The target is a dihydroneopterin aldolase/epimerase domain-containing protein from Helicobacteraceae, with the sequence: MTLLIEHLKVEAIIGILPEEREKAQTILVDGSFSYVFAGNYLDYVAIKELITQHLISERFGLLEEALVSLHRELKESFEELTEVNLTLKKPDILRDCLVGASLSKHY

The starting binder is a nanobody of 125 residues: QVQLQESGGGLVQPGGSLRLSCAASGFTISDYSMGWFRQAPGKEREFVAASNGDGSRTNYADSVKGRFTISTDNAKNTVYLQMNSLNSGDTAVYYCAALGNPYMLTPRPERYDYWGQGTQVTVSS

Predicted starting complex, target first:
Amino acid sequence: MTLLIEHLKVEAIIGILPEEREKAQTILVDGSFSYVFAGNYLDYVAIKELITQHLISERFGLLEEALVSLHRELKESFEELTEVNLTLKKPDILRDCLVGASLSKHY
Amino acid sequence: QVQLQESGGGLVQPGGSLRLSCAASGFTISDYSMGWFRQAPGKEREFVAASNGDGSRTNYADSVKGRFTISTDNAKNTVYLQMNSLNSGDTAVYYCAALGNPYMLTPRPERYDYWGQGTQVTVSS
Repeated sequence: MTLLIEHLKVEAIIGILPEEREKAQTILVDGSFSYVFAGNYLDYVAIKELITQHLISERFGLLEEALVSLHRELKESFEELTEVNLTLKKPDILRDCLVGASLSKHY
Repeated sequence: QVQLQESGGGLVQPGGSLRLSCAASGFTISDYSMGWFRQAPGKEREFVAASNGDGSRTNYADSVKGRFTISTDNAKNTVYLQMNSLNSGDTAVYYCAALGNPYMLTPRPERYDYWGQGTQVTVSS
């Protein structure tokens, strides 16, 4: 069973530049969350809120650091997860493209 | 100021039961993930159980699954740990902890923001 969360927008401090450390910017999150169904569905609200609150509270520097941390917290909090794919993008950095990072893990 | 106060520890015989309580003040437990950890002498603090504030999501260490139950009482702002079928391996100081993201039920103690002082549980033969 795979849960999809697409086009999640999170306003958070992210990035290593001085101006990025002072003002929140939009992070676009896309993810897929595969799990073994054993009578309980994965709660998509809990997944969405974990991601949102973690990004806001941690004030990550690199998107890659945020990805590594999110994967760890998701698997630890939802032990039924067997595969997680996450993509984080910063849409406001460049006017002519979306830049971001992606990380996929199997469990 | 945030405060966590454990109670209910003591001496118990193998196979016995004990219920620990953790009264929280300075915050509402439903806004937090609440956890129980334990530390035996000479060992690192280990995860026991975690719950969100209404108990709808819980995690347990494998060593306590089926024997221990975490629960909450939001009206009393209190978290409980019911411990059944106790054995000598359960002897430890038990700590209550709180994490400011109620959607995380992580077993890692470094993620938790607030800690109680601990209550001793001793299982003696």

Residues are numbered sequentially along each chain, not by an antibody scheme. The site is a largely helical, glutamate-rich surface. At one end, the binder's CDR3 lies over target Ala46, Glu49, Leu50, Gln53 and His54. It also reaches target Glu58, Arg72, Glu73, Glu76 and Ser77, while CDR2 and the framework meet the stretch from target Glu76 into the loop at Phe78 and Glu79. The structures and binding effects described here, however plausible, are computed rather than measured.

The first step is Y103W, in CDR3, where Tyr103 packs against target Ala46, Glu49, Leu50 and Gln53. With this substitution, the predicted affinity stays about where it was. Tryptophan covers the same residues except Gln53, so the patch seems to accept a larger ring without rewarding it. The starting design remains the running best.

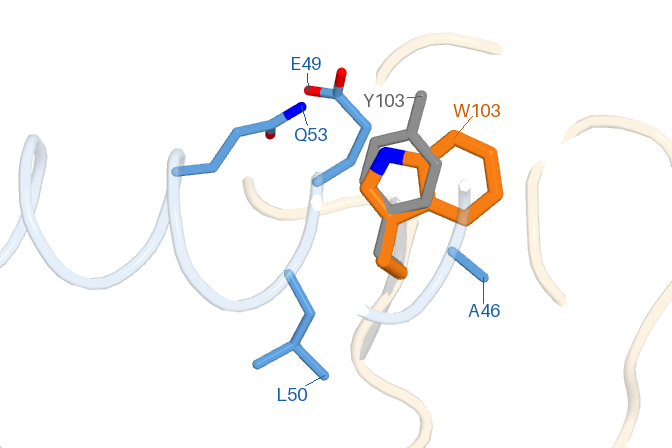
Y103W beside target Ala46, Glu49, Leu50 and Gln53, with the old side chain gray, the new one orange and the target's residues blue. In every panel, a dashed line is a polar contact in that particular model; the description keeps to bonds found in a majority of the models.

Step 2, R57P, replaces a CDR2 arginine that hydrogen-bonds to the backbone of target Ser77 and packs on Phe78. The resulting nanobody is predicted to bind more loosely than the running best. Proline touches target Ala46 instead, and binder Asp62 comes close to the like-charged target Glu79. Proline has neither arginine's reach nor its hydrogen-bond donors, which probably explains the loss. Arg57 stays.

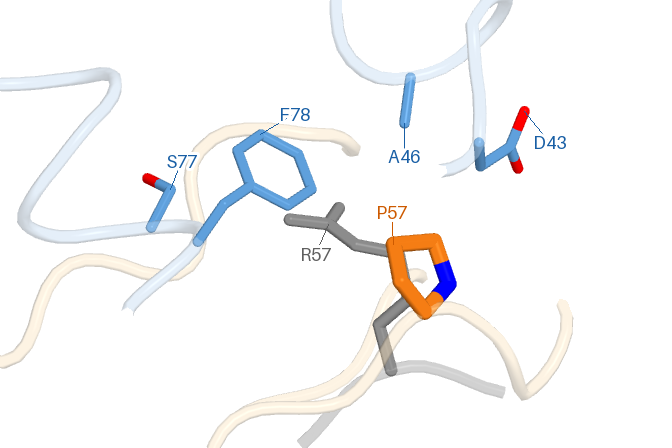
R57P with target Asp43, Ala46, Ser77 and Phe78.

Step 3, Y103L, puts a branched aliphatic side chain where the tyrosine lies across target Ala46, Glu49, Leu50 and Gln53. The modelled interface is much less stable, and no reliable binding pose emerges. Hydrophobicity alone appears insufficient here, perhaps because leucine is the wrong shape to span the patch. Tyrosine is retained.

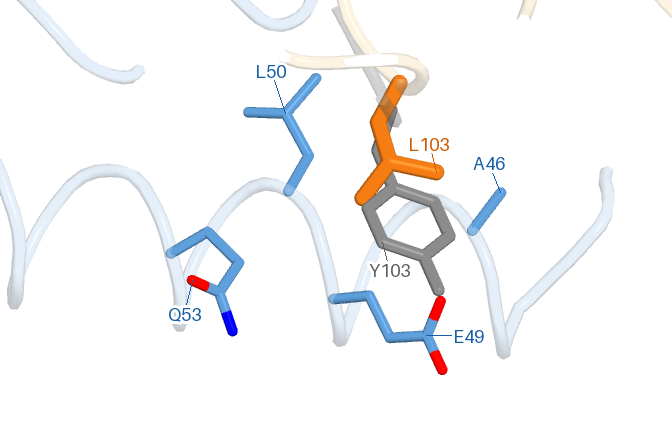
Y103L with target Ala46, Glu49, Leu50 and Gln53.

Step 4 is N52S, at a CDR2 position with no steady contact with the target. Predicted affinity improves. Serine makes no lasting contact either, although binder Leu105 now packs on target Ser77. The smaller residue may let the neighbouring loops settle differently, but the contacts do not establish a cause. N52S enters the running best.

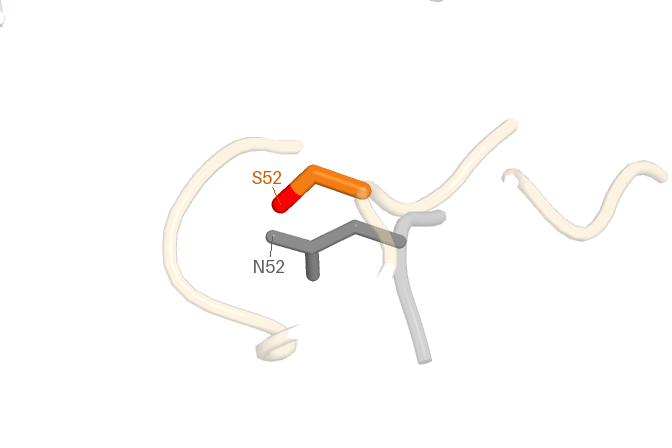
N52S, with no target residue near enough to be drawn.

In step 5, Y103R exchanges the ring on target Ala46, Glu49, Leu50 and Gln53 for a long, positively charged side chain. The computed affinity falls sharply, and the binder has no dependable placement. Although target Glu49 offers an opposite charge, arginine may be poorly suited to the nonpolar surface of Ala46 and Leu50. The substitution is dropped.

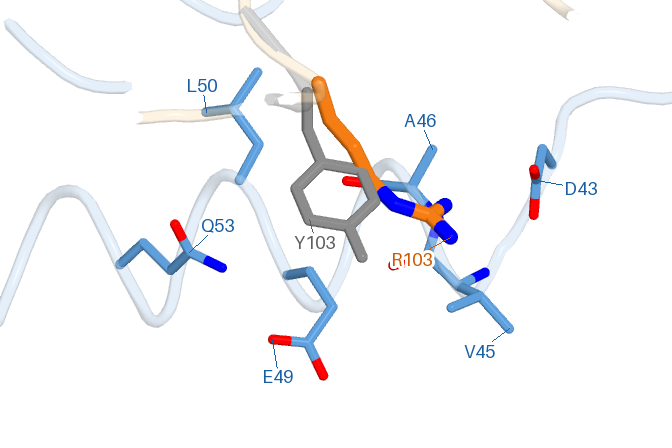
Y103R, overlaid on the earlier design's pose, with target Ala46, Glu49, Leu50, Gln53 and nearby residues.

Step 6 tests R108N in CDR3. Arg108 forms salt bridges with target Glu73 and Glu76, and packs against target Arg72 despite their like charges. The variant is predicted to be a far looser binder. Asparagine only grazes Arg72, and both salt bridges are gone. Their value probably outweighs any relief from repulsion, and Arg108 is kept.

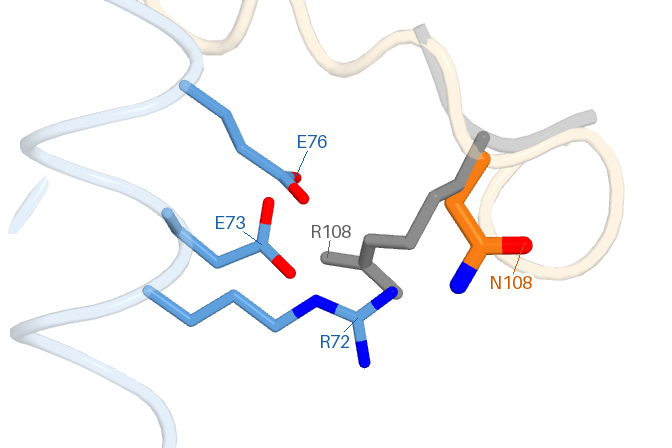
R108N with target Arg72, Glu73 and Glu76.

Step 7, Y103S, keeps a hydroxyl group but removes the ring that rests on target Ala46, Glu49, Leu50 and Gln53. The interface is expected to be much less stable, with no convincing pose found. Serine is presumably too small to cover this surface, and the running best is unchanged.

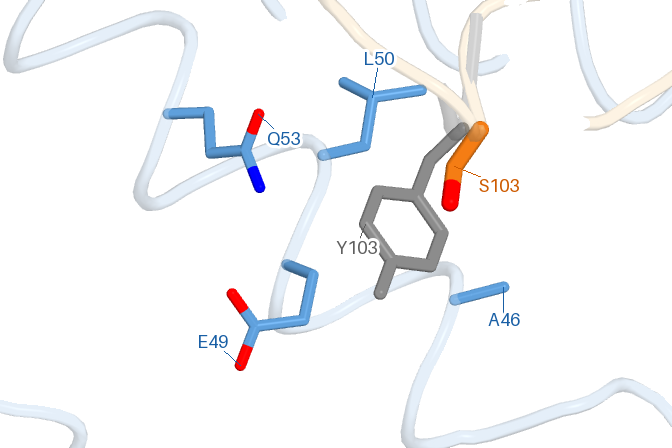
Y103S, overlaid on the earlier design's pose, with target Ala46, Glu49, Leu50 and Gln53.

Step 8 is M104L, at the adjacent CDR3 position, where methionine packs on target Leu50, His54 and Glu73. Predicted affinity worsens. Leucine keeps Leu50 and Glu73 but misses His54, and binder Arg111 loses its salt bridge to target Glu58. The longer, more flexible methionine seems better able to reach all of these packing partners, and it stays.

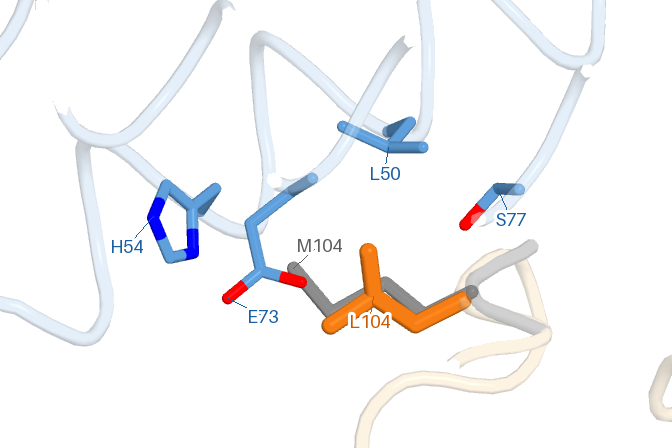
M104L with target Leu50, His54, Glu73 and Ser77.

Step 9, R57E, reverses a charge. In the running best, Arg57 bonds to the backbone of target Ser77, packs on Phe78 and also forms a salt bridge with Glu80. With glutamate in its place, the predicted affinity drops steeply and no credible pose remains. The new carboxylate cannot donate the hydrogen bond and would likely be repelled by target Glu79 and Glu80. It is not carried forward.

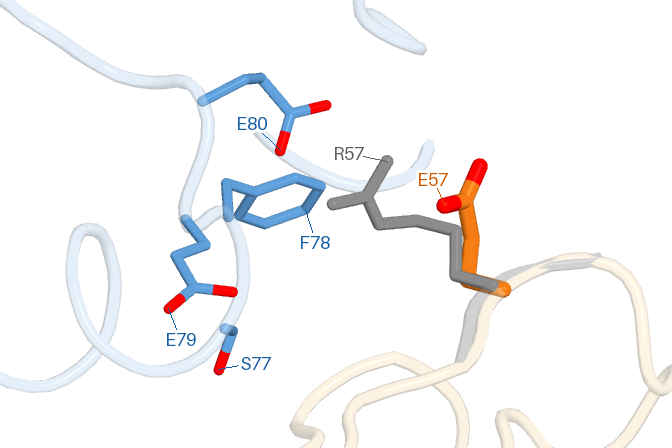
R57E, overlaid on the earlier design's pose, with target Ser77, Phe78, Glu79 and Glu80.

Step 10 evaluates S33G in CDR1, where serine has no persistent partner on the target. The variant is predicted to bind about as tightly as the running best. Glycine likewise stays out of contact. The salt bridge from framework Lys65 to target Glu79 disappears, which suggests that this pairing contributes little. Ser33 is retained.

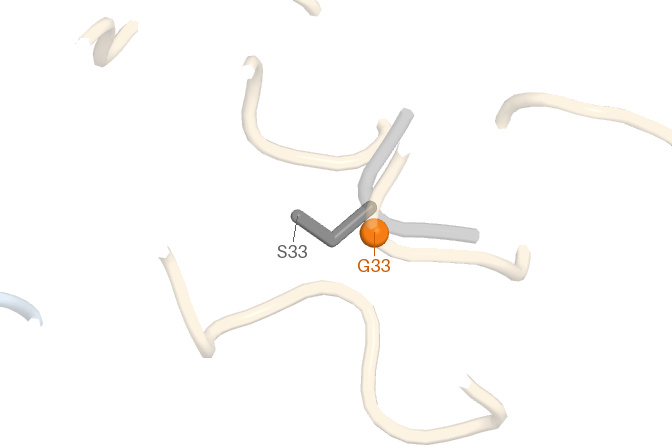
S33G, with no target residue within drawing range.

In step 11, Y103H sets a smaller ring in place of the tyrosine on target Ala46, Glu49, Leu50 and Gln53. The modelled interface is more stable. Histidine gives up Gln53 but packs on the other residues and adds a hydrogen bond to Glu49. Combining packing with a polar bond plausibly accounts for the gain, which comes even though binder Arg57 and Lys65 lack their salt bridges and Leu105 no longer packs on target Ser77. The running best now carries N52S and Y103H.

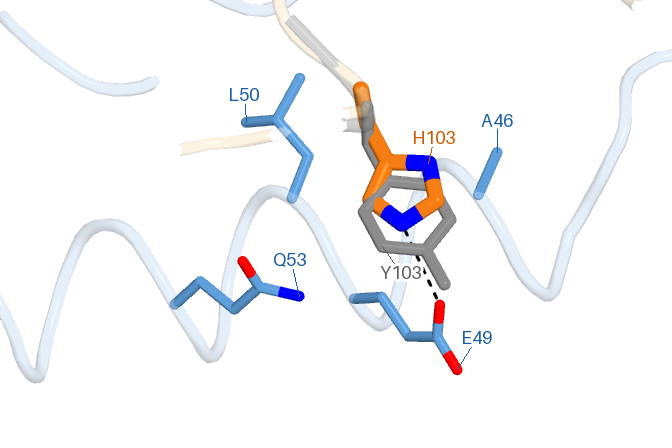
Y103H with target Ala46, Glu49, Leu50 and Gln53.

Step 12 is R108F. The arginine it replaces packs on target Arg72 and Glu76 and pairs with the charges of Glu73 and Glu76. Predicted affinity worsens greatly, and the complex has no well-defined arrangement. A phenyl ring offers packing surface but nothing to satisfy the carboxylates, the likely reason for the loss. Arginine remains.

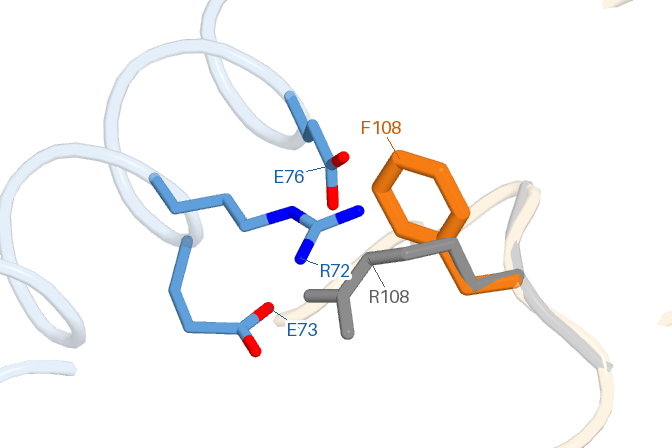
R108F, overlaid on the earlier design's pose, with target Arg72, Glu73 and Glu76.

Step 13, R111S, shortens another CDR3 arginine, whose contact at this stage is a salt bridge to target Glu73. The computed affinity falls. Serine makes no steady contact, and the surrounding interface shifts: binder Met104 leaves target Leu50, and Thr106 loses its hydrogen bond to target Glu76. Contacts gained at target Ser77 and Glu80 do not compensate. Arg111 may help position the loop as well as supply a charge, and it is kept.

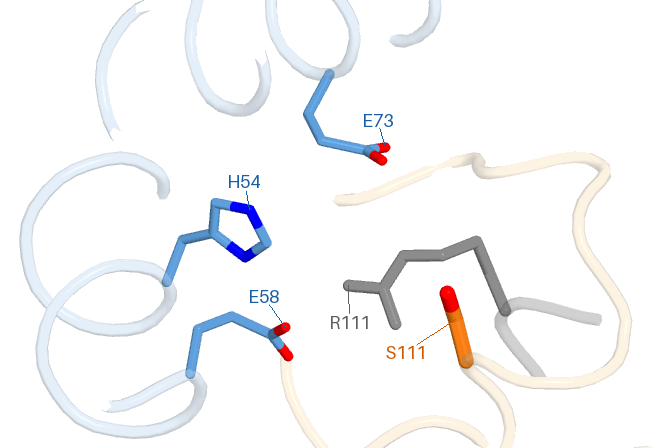
R111S with target His54, Glu58 and Glu73.

Step 14 introduces N59Y in CDR2. Asn59 began with a hydrogen bond to the backbone of target Glu76, but now only brushes Glu76 and Glu79. The resulting nanobody is expected to bind far more loosely, and it cannot be placed with confidence. A bulky, uncharged ring may fit poorly beside these glutamates. The running best stands.

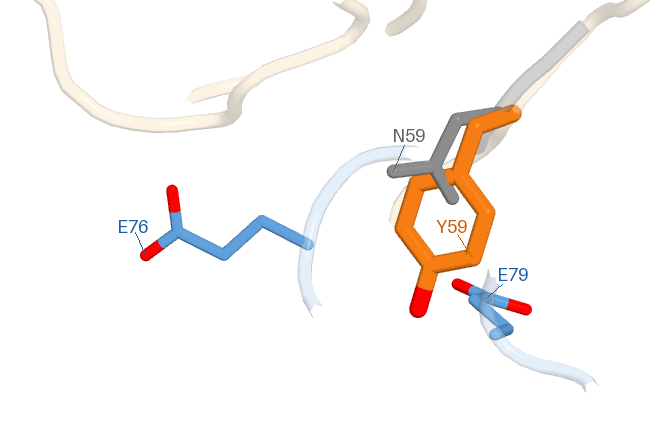
N59Y, overlaid on the earlier design's pose, with target Glu76 and Glu79.

Step 15, N101L, alters a CDR3 asparagine that now hydrogen-bonds to the backbone of target Leu50. The predicted interface is much less stable. Leucine packs on target Gln53 instead, and binder His103 loses touch with Leu50. Although the two side chains are similar in size, leucine cannot make the hydrogen bond, which probably helps seat this part of the loop. Added contacts at target Glu79 and Glu80 do not offset the change, so Asn101 stays.

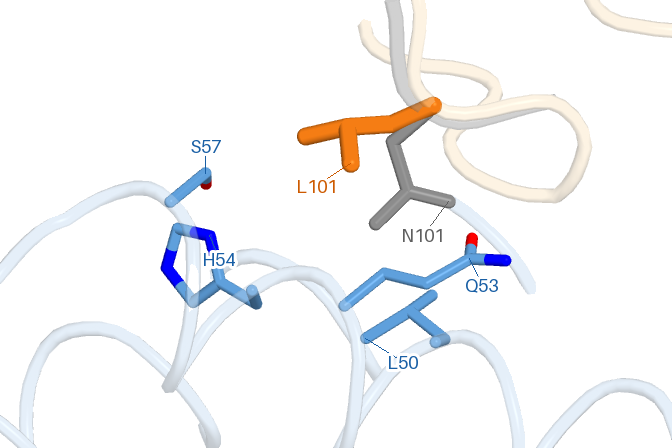
N101L with target Leu50, Gln53, His54 and Ser57.

Step 16 is R108H, again at the arginine that lies against target Arg72 and forms salt bridges with Glu73 and Glu76. Predicted affinity is greatly reduced. Histidine still packs on Arg72 and Glu76 and hydrogen-bonds to Glu76, but it forms neither salt bridge, and binder Thr106 loses its own bond to Glu76. A shorter, mostly neutral side chain seems unable to replace the charge even when packing survives. The substitution is set aside.

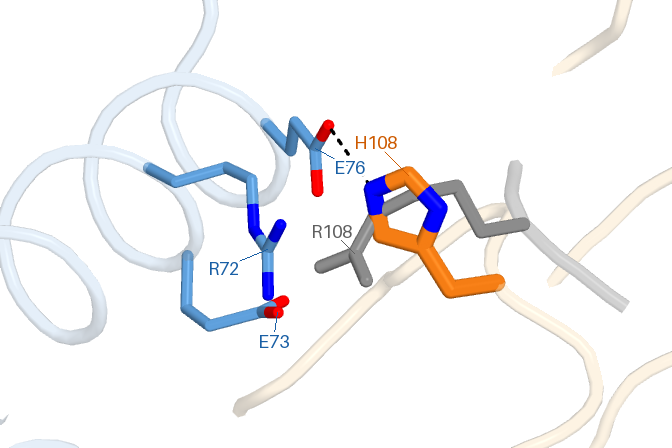
R108H with target Arg72, Glu73 and Glu76.

Step 17, H103M, replaces the histidine that packs on target Ala46, Glu49 and Leu50 and hydrogen-bonds to Glu49. The modelled affinity is essentially unchanged. Methionine preserves the packing without the hydrogen bond, while binder Pro102 gains contact with target Glu49, Asn101 with Gln53, and Arg57 with Glu80. These additions may balance the lost bond. A ring is therefore not required in this background, and a flexible, unbranched chain appears able to cover the patch. His103 remains in the running best.

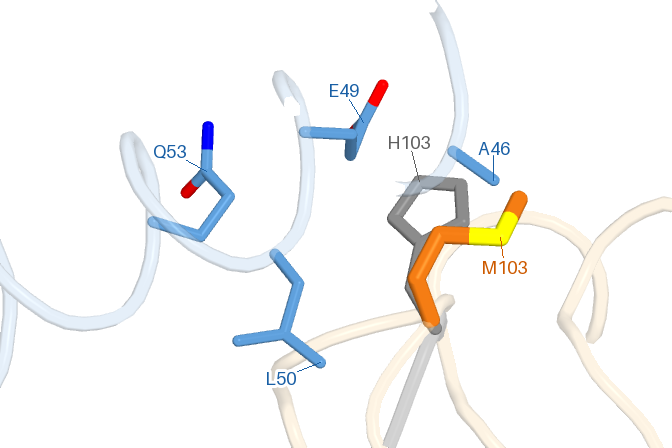
H103M with target Ala46, Glu49, Leu50 and Gln53.

Step 18 evaluates R108Y, which puts a phenol in place of the arginine among target Arg72, Glu73 and Glu76. The variant is predicted to be a much looser binder, with no trustworthy pose. A hydroxyl can donate a hydrogen bond, but like the other replacements here, tyrosine lacks the full positive charge that the glutamates seem to demand. Arg108 is retained.

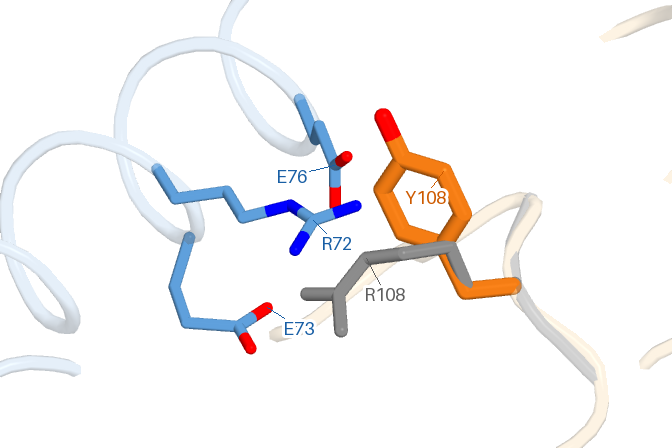
R108Y, overlaid on the earlier design's pose, with target Arg72, Glu73 and Glu76.

Step 19 is N59K, at the CDR2 asparagine that makes only glancing contact with target Glu76 and Glu79. The interface is predicted to be more stable. Lysine hydrogen-bonds to the backbone of Glu76 and forms a salt bridge with Glu79. Slender, flexible and positively charged, it probably suits this acidic spot in a way that tyrosine does not. N59K joins the running best.

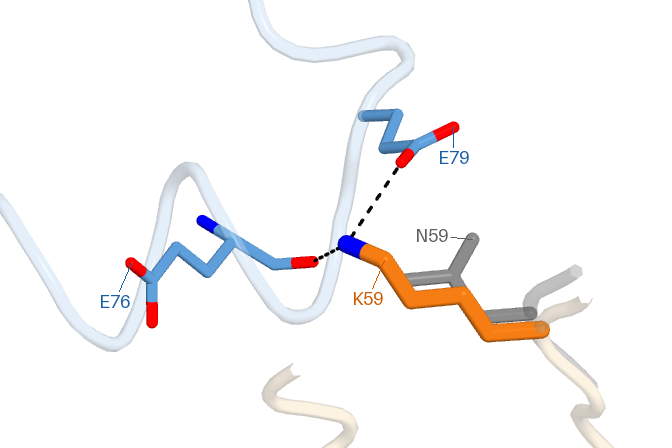
N59K with target Glu76 and Glu79.

The best design overall carries N52S, N59K and Y103H. It is predicted to bind far better than the starting nanobody, with a confidently modelled interface, and its sequence is: QVQLQESGGGLVQPGGSLRLSCAASGFTISDYSMGWFRQAPGKEREFVAASSGDGSRTKYADSVKGRFTISTDNAKNTVYLQMNSLNSGDTAVYYCAALGNPHMLTPRPERYDYWGQGTQVTVSS

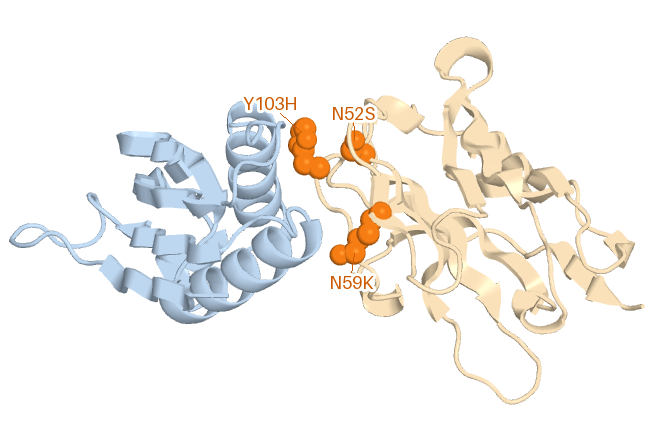
The final complex, with the target pale blue, the binder pale orange and the side chains that differ from the start as orange spheres.

Against this target, the predictions favor long, positively charged side chains facing the glutamates. Binder Arg108 pairs with target Glu73 and Glu76 and tolerates none of the replacements tried, and Arg111 adds another bridge to Glu73. In CDR2, Arg57 and Lys59 each combine a hydrogen bond to the target's backbone with a salt bridge, to Glu80 and Glu79 respectively. Binder Leu105 and Thr106, neither of them varied, add hydrogen bonds to target Ser77 and Glu76.

Around target Ala46, Glu49 and Leu50, the predictions favor close packing supported by hydrogen bonds. Binder position 103 does best with histidine or methionine and accepts tyrosine or tryptophan. Position 104 prefers methionine, which reaches target His54, and position 101 prefers asparagine, which bonds to the backbone of target Leu50. Away from direct contact, serine is favored over asparagine at binder position 52, for reasons that remain unclear. The changes to avoid, by the same predictions, are removing the charge at binder position 108 or 111, proline or glutamate at 57, tyrosine at 59, leucine at 101 or 104, and leucine, serine or arginine at 103.